Target, an Rrf2 family protein from Eubacteriales: MLFTKESDYAIRVIRALQDGGKKTIKELCELEQIPSAFGYKILQKMNKSGLIEIRRGPKGGYQLAKDIGEFTLYDVVTAIEPDFAVMECVHHSCIRNESKEGCAVHRELLGIQHSVEKLLKKKTMADILKK

Starting binder, a nanobody: QVQLQESGGGLVQAGGSLRLSCAASGYGTNFYAMGWYRQAPGKEREFVAAIERSGFTEYADSVKGRFTISRDNAKNTVYLQMNSLKPEDTAVYYCAAARFSAGGFDYWGQGTQVTVSS

The site combines the target's helical residues Asn47 to Ser49, Tyr74, Asp75, Thr78, Ala79, Glu117 and Lys121 with a short strand and loop residues including Gly50, Leu51, Lys66 and Glu70 to Thr72. Numbering is sequential along each chain, with no antibody scheme. Every structure and binding effect described here is a computed prediction, not a measurement.

Each mutant carries two edits to the nanobody and is compared with the parent sequence, the best design so far.

## Mutant 1

With asparagine in place of Ser101 and phenylalanine in place of Tyr107, both in CDR3, predicted affinity falls sharply. No reliable pose emerges. Ser101 hydrogen-bonds to target Thr72 and Asp75, while Tyr107 only grazes target Lys66, so the serine is the likelier loss.

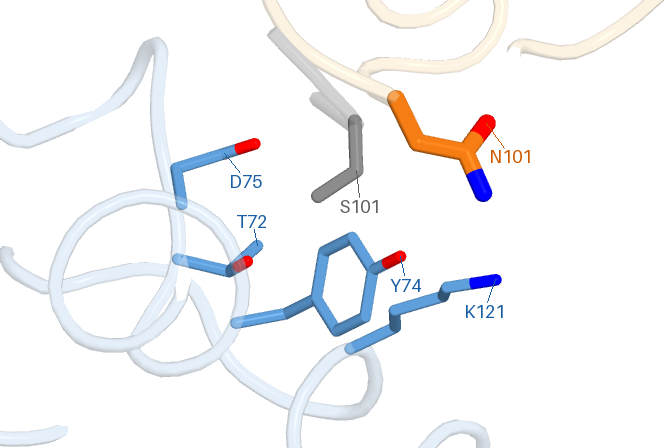
Asparagine in place of Ser101, overlaid on the parent pose near target Thr72 and Asp75, with the old side chain gray, the new orange and target residues blue. These views use one predicted model apiece and draw its polar contacts as dashes; the text counts only contacts that most of the models share.

## Mutant 2

Alanine in place of Ser54 (CDR2) and threonine in place of Ala102 (CDR3) make a mutant that is superior by the score. It becomes the parent sequence. Position 54 goes from no steady contact to light ones. Where Ala102 only brushed the surface, threonine hydrogen-bonds to the backbone of target Glu70 and packs against Glu70 and Phe71, a plausible use of its hydroxyl and methyl groups.

The pose also shifts: binder Thr29 and Asn30 gain backbone hydrogen bonds with target Lys48, while binder Tyr27 loses its bond to target Asn47, and binder Asp106 its salt bridge to target Lys66.

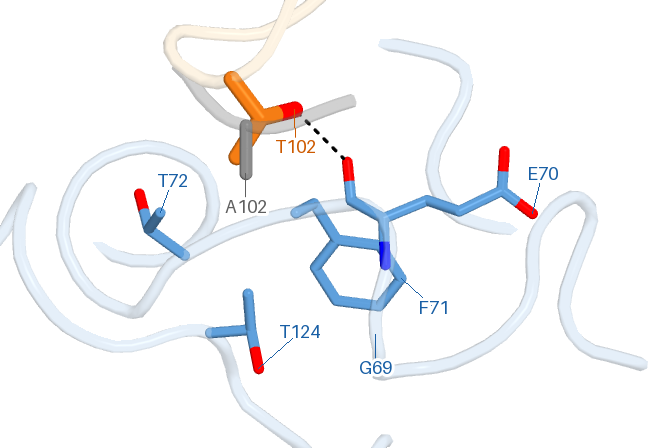
Threonine in place of Ala102, beside target Glu70 and Phe71.

## Mutant 3

Alanine in place of Tyr27 and phenylalanine in place of Tyr32, both in CDR1, lower predicted affinity. Alanine gives up Tyr27's packing on target Gly50 and its hydrogen bond to the Ile52 backbone. Phenylalanine still lies against target Tyr74 and Lys121 but lacks the hydroxyl to bond with Lys121. Either loss could matter.

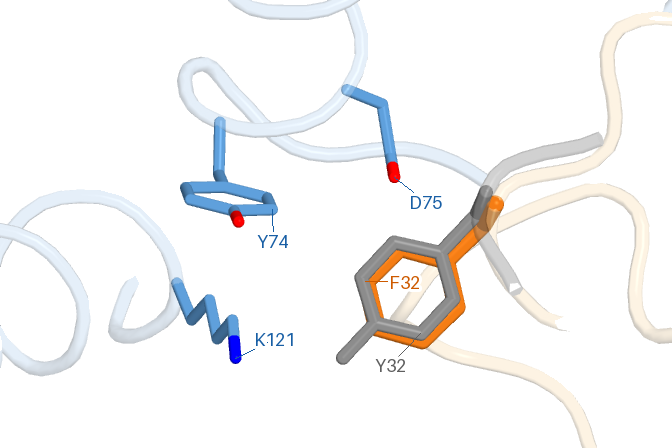
Phenylalanine in place of Tyr32, beside target Tyr74 and Lys121.

## Mutant 4

Proline in place of Glu52 and leucine in place of Arg53, both in CDR2, prove far inferior by the score. The model cannot place this mutant with confidence. Glu52 hydrogen-bonds to target Tyr74 and forms a salt bridge with Lys121; Arg53 bonds to target Thr78 and the backbones of Asp75 and Thr78. Neither replacement side chain can make such polar contacts.

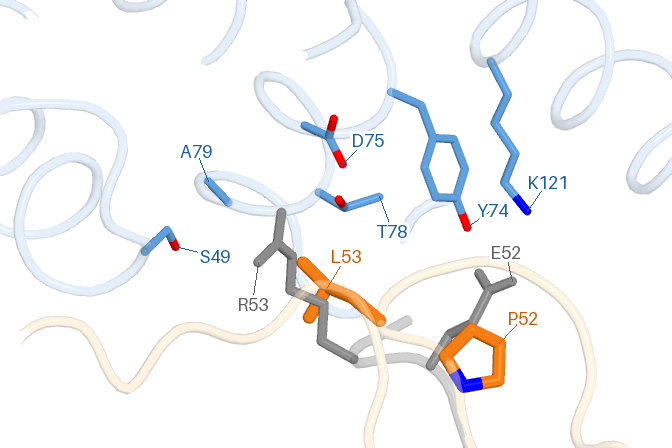
Proline in place of Glu52 and leucine in place of Arg53, overlaid on the parent pose near target Tyr74, Thr78 and Lys121.

## Mutant 5

Predicted affinity falls steeply with tryptophan in place of Asn30 (CDR1) and serine in place of Thr102 (CDR3). The pose becomes uncertain. Asn30 sits against target Lys48 and Ser49, hydrogen-bonding to both, and a large ring may not fit that arrangement. Serine drops the methyl that probably helps Thr102 pack on target Glu70 and Phe71.

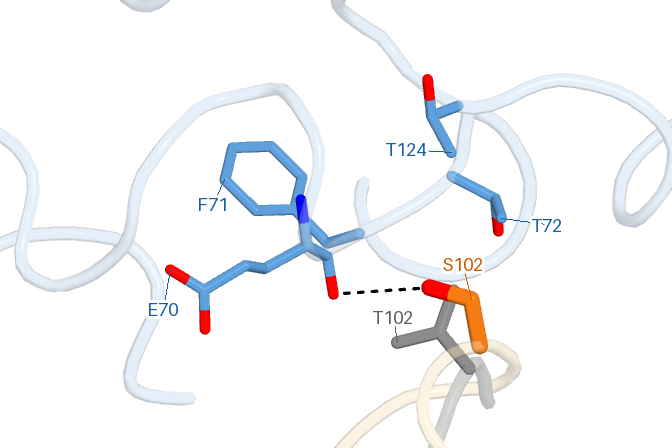
Serine in place of Thr102, near target Glu70 and Phe71.

## Mutant 6

With histidine in place of Phe56 and proline in place of Thr57, both in CDR2, predicted affinity rises. This is the new parent sequence. Phe56 packed on target Val90, Gln113 and Glu117; histidine keeps the Glu117 packing and adds a hydrogen bond, suggesting that a polar ring suits this carboxylate. Binder Glu52 also no longer sits close to the like-charged Glu117. Position 57 has no steady contact before or after, so any effect of proline is probably indirect.

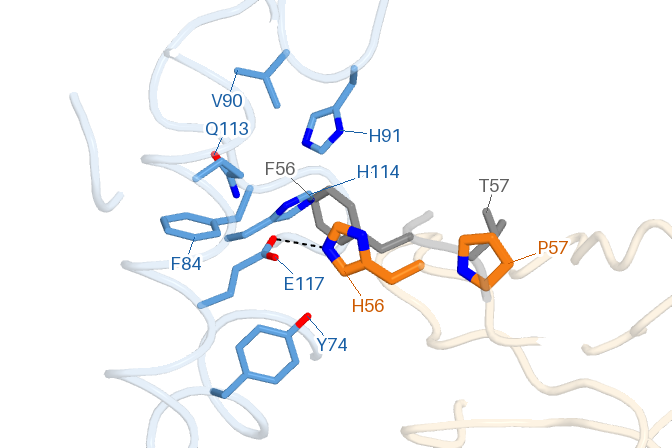
Histidine in place of Phe56 and proline in place of Thr57, with target Val90, Gln113 and Glu117.

## Mutant 7

Isoleucine in place of both Arg53 and Ser101 gives a large fall in predicted affinity. No dependable pose is found. Both original residues hydrogen-bond around target Asp75, and hydrocarbon side chains would leave that polar patch short of partners.

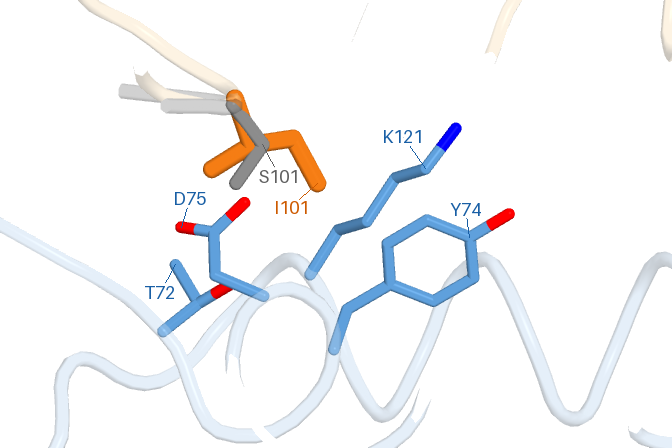
Isoleucine in place of Ser101, overlaid on the parent pose near target Thr72 and Asp75.

## Mutant 8

Phenylalanine in place of Asn30 and arginine in place of Tyr32 are inferior by the score. Arginine trades the tyrosine's contacts with target Lys121 for a salt bridge with Asp75 and several hydrogen bonds. Phenylalanine packs on target Ser49, Thr78 and Pro82. The pose shifts, however, and CDR1 loses its backbone bonds to target Lys48 and Ile52, which may outweigh the new contacts.

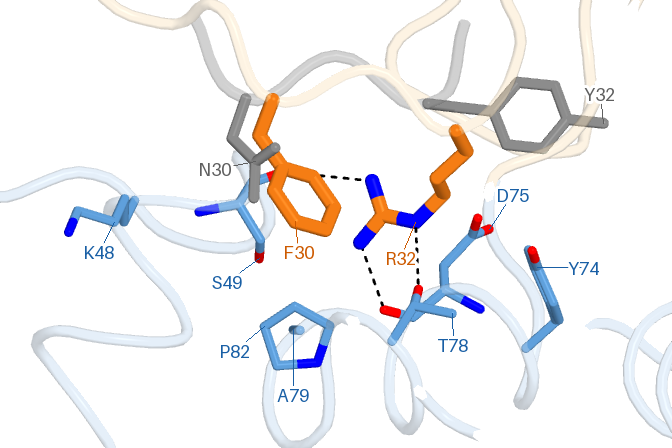
Phenylalanine in place of Asn30 and arginine in place of Tyr32, with target Ser49, Asp75 and Thr78.

## Mutant 9

Proline in place of Gly104 and alanine in place of Asp106, both in CDR3, raise predicted affinity. Both edits are carried forward. Neither position touches the target steadily before or after, so contacts do not explain the gain. Proline might stiffen the loop, or removing a negative charge might help near an acidic patch.

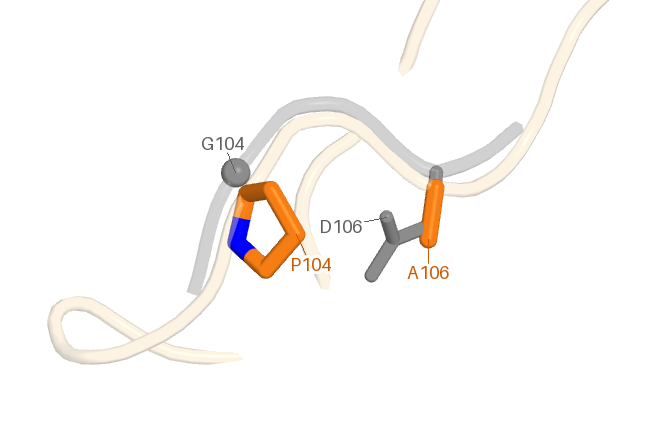
Proline in place of Gly104 and alanine in place of Asp106, with no target residue close enough to draw.

## Mutant 10

With alanine in place of Tyr27 and threonine in place of Ala54, predicted affinity falls. Position 27 loses its contacts with target Gly50, Ile52 and Glu53. Threonine turns light contacts into a hydrogen bond with target Tyr74 and packing on Thr78 and Pro82, but binder His56 loses its hold on target Glu117.

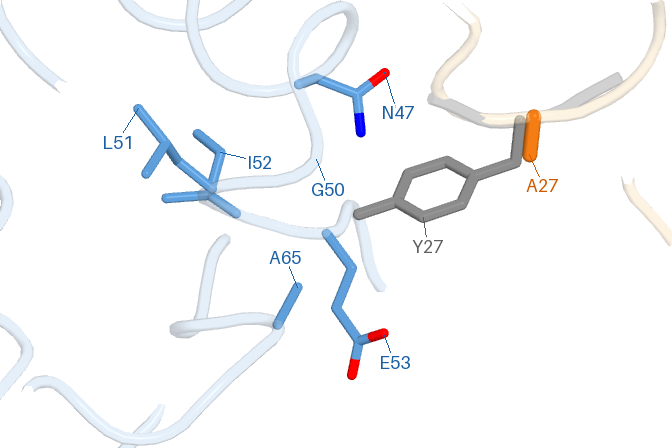
Alanine in place of Tyr27, near target Gly50, Ile52 and Glu53.

## Mutant 11

The mutant with serine in place of Thr29 (CDR1) and methionine in place of Arg53 is much inferior by the score. Its placement is unresolved. Thr29 bonds to target Lys48 through its backbone, which serine could also do. Suspicion falls more on methionine, which is long but cannot reproduce arginine's hydrogen bonds around target Asp75 and Thr78.

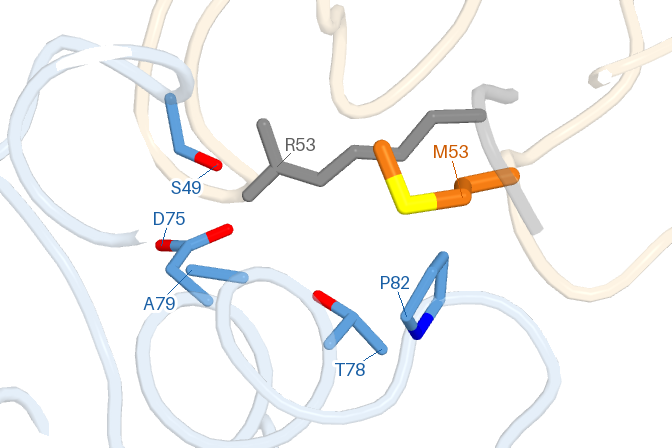
Methionine in place of Arg53, near target Asp75, Thr78 and Ala79.

## Mutant 12

Glycine in place of Asn30 and leucine in place of Phe100 (CDR3) send predicted affinity far down. No convincing pose remains. Phe100 nestles among target Gly50, Leu51, Lys66, Phe71 and Asp75, a space leucine may underfill. Glycine has no side chain to pack on target Lys48 and Ser49.

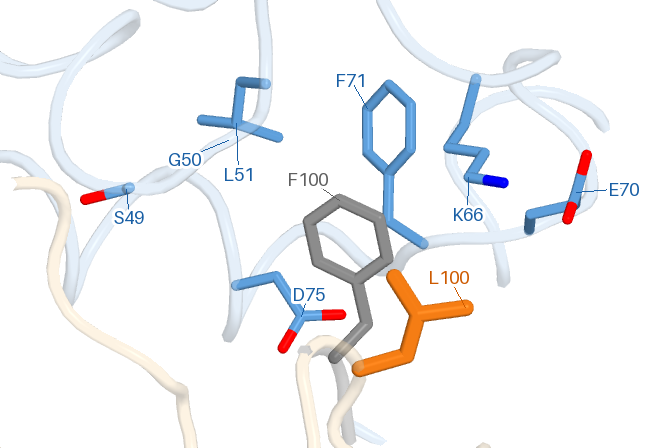
Leucine in place of Phe100, overlaid on the parent pose near target Leu51, Lys66 and Phe71.

## Mutant 13

With glutamine in place of Asn30 and lysine in place of Thr102, the design is far inferior by the score. Lysine retains contact with target Glu70 and reaches Thr72, Thr124 and the Lys121 backbone. Glutamine, though, leaves target Lys48 and Ser49 and only skims Pro82. Binder Thr29, Glu52 and Arg53 each lose a hydrogen bond, so local gains seem to come at the wider interface's expense.

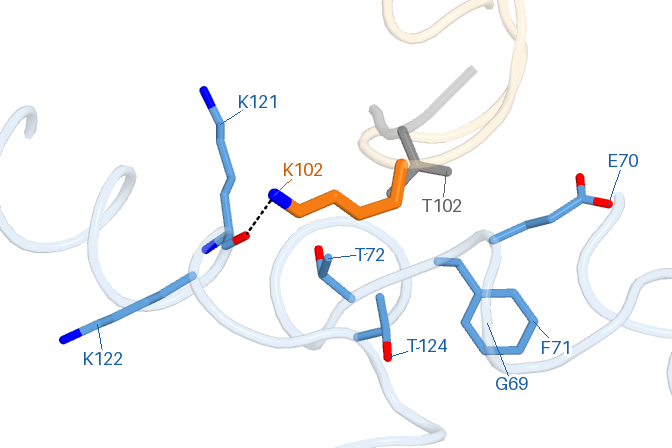
Lysine in place of Thr102, with target Glu70, Thr72, Lys121 and Thr124.

## Mutant 14

Predicted affinity falls with phenylalanine in place of Gly28 (CDR1) and glycine in place of Ala54. The ring packs on target Lys48 to Gly50, which Gly28 merely brushed, and position 54 stays in light contact. Meanwhile binder Tyr27 loses target Gly50, binder His56 loses target Glu117, and binder Glu52 again approaches that like charge. These side effects may account for the decline.

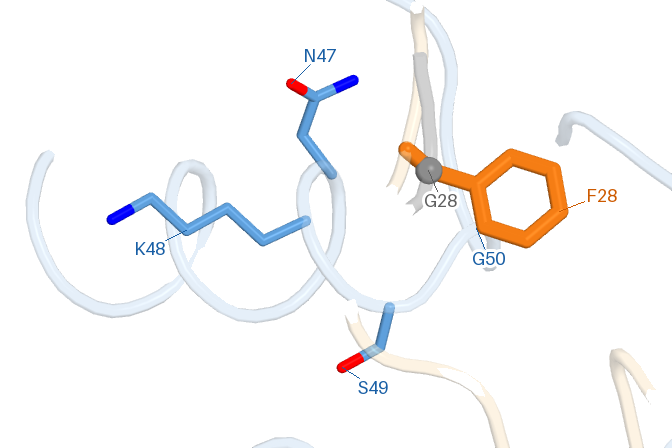
Phenylalanine in place of Gly28, beside target Lys48, Ser49 and Gly50.

## Mutant 15

Threonine in place of Glu52 and serine in place of Thr102 lower predicted affinity greatly. Shorter and uncharged, threonine loses both the hydrogen bond to target Tyr74 and the salt bridge to Lys121. Serine keeps the bond to the target's Glu70 backbone but not the packing. Binder His56 also lets go of target Glu117.

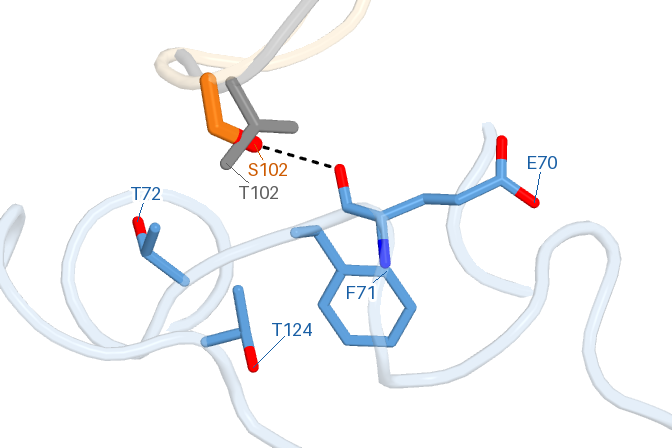
Serine in place of Thr102, beside target Glu70 and Phe71.

## Mutant 16

Leucine in place of Phe100 and glycine in place of Ser101 are inferior by a wide margin in the score. The model settles on no pose. Together the edits remove the ring beside target Leu51 and Phe71 and the hydroxyl beside Thr72 and Asp75, probably weakening two adjacent anchors.

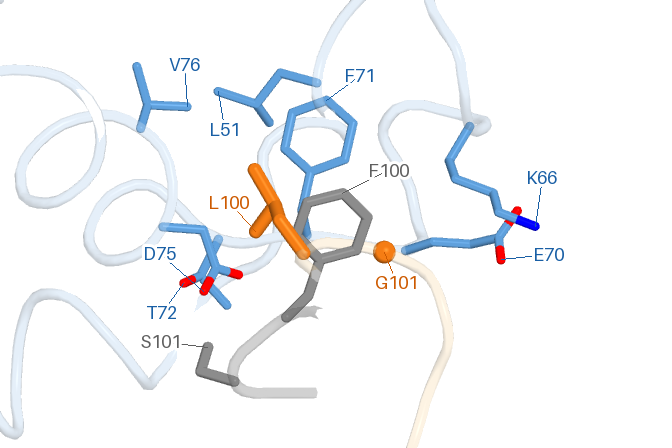
Leucine in place of Phe100 and glycine in place of Ser101, overlaid on the parent pose near target Phe71, Thr72 and Asp75.

## Mutant 17

With phenylalanine in place of Tyr27 and valine in place of Ser101, predicted affinity falls heavily. The docking is again uncertain. Both edits remove hydroxyls, at residues that bond to the target's Ile52 backbone and to its Thr72 and Asp75, respectively. Mutants with alanine at 27 kept a pose, which points toward valine as the larger problem.

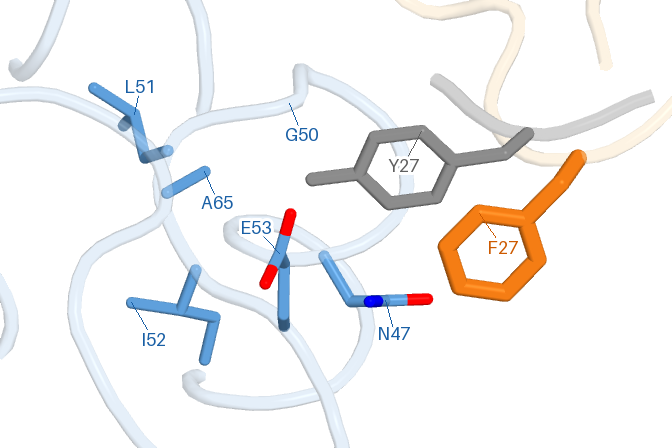
Phenylalanine in place of Tyr27, overlaid on the parent pose near target Gly50, Ile52 and Glu53.

## Mutant 18

Lysine in place of Thr29 and leucine in place of Phe100 rank as far inferior by the score. No trustworthy pose results. Lysine brings a positive charge to a position that bonds with target Lys48, and may be repelled. Leucine at 100 has now accompanied a lost pose with three different partner edits, implicating the missing ring.

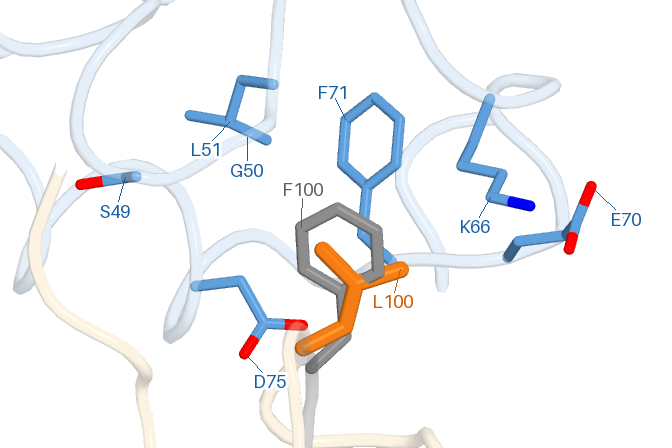
Leucine in place of Phe100, overlaid on the parent pose near target Gly50, Leu51 and Phe71.

## The resulting design

The best design is mutant 9, which also carries the edits of mutants 2 and 6: QVQLQESGGGLVQAGGSLRLSCAASGYGTNFYAMGWYRQAPGKEREFVAAIERAGHPEYADSVKGRFTISRDNAKNTVYLQMNSLKPEDTAVYYCAAARFSTGPFAYWGQGTQVTVSS

Its predicted affinity is far above the starting binder's, and its modelled interface is moderately confident.

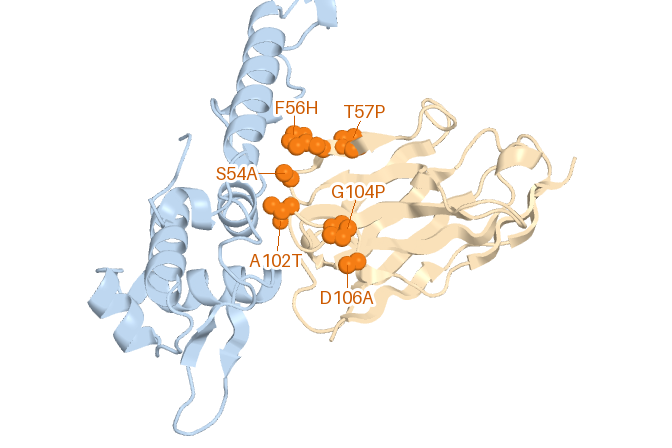
The final complex, with the target pale blue, the binder pale orange and side chains that differ from the start as orange spheres.

Because edits come in pairs, each position's role is an inference. In CDR3, the predictions favor an aromatic Phe100 against target Leu51 and Phe71, a small hydroxyl-bearing Ser101 at target Thr72 and Asp75, and Thr102 to both bond and pack with target Glu70. In CDR2, they favor an acidic Glu52 facing target Lys121, Arg53 donating hydrogen bonds around target Asp75 and Thr78, and a polar His56 at target Glu117. In CDR1, they favor tyrosines at 27 and 32, with Thr29 and Asn30 holding the backbone against target Lys48. Ala54, Pro57, Pro104 and Ala106 belong to favored pairs but make little or no contact.

The predictions argue against swapping the hydrogen-bonding residues for hydrophobic ones, shrinking Phe100 or Thr102, and adding bulk at positions 28 and 30. New contacts tend not to pay when established ones are lost elsewhere.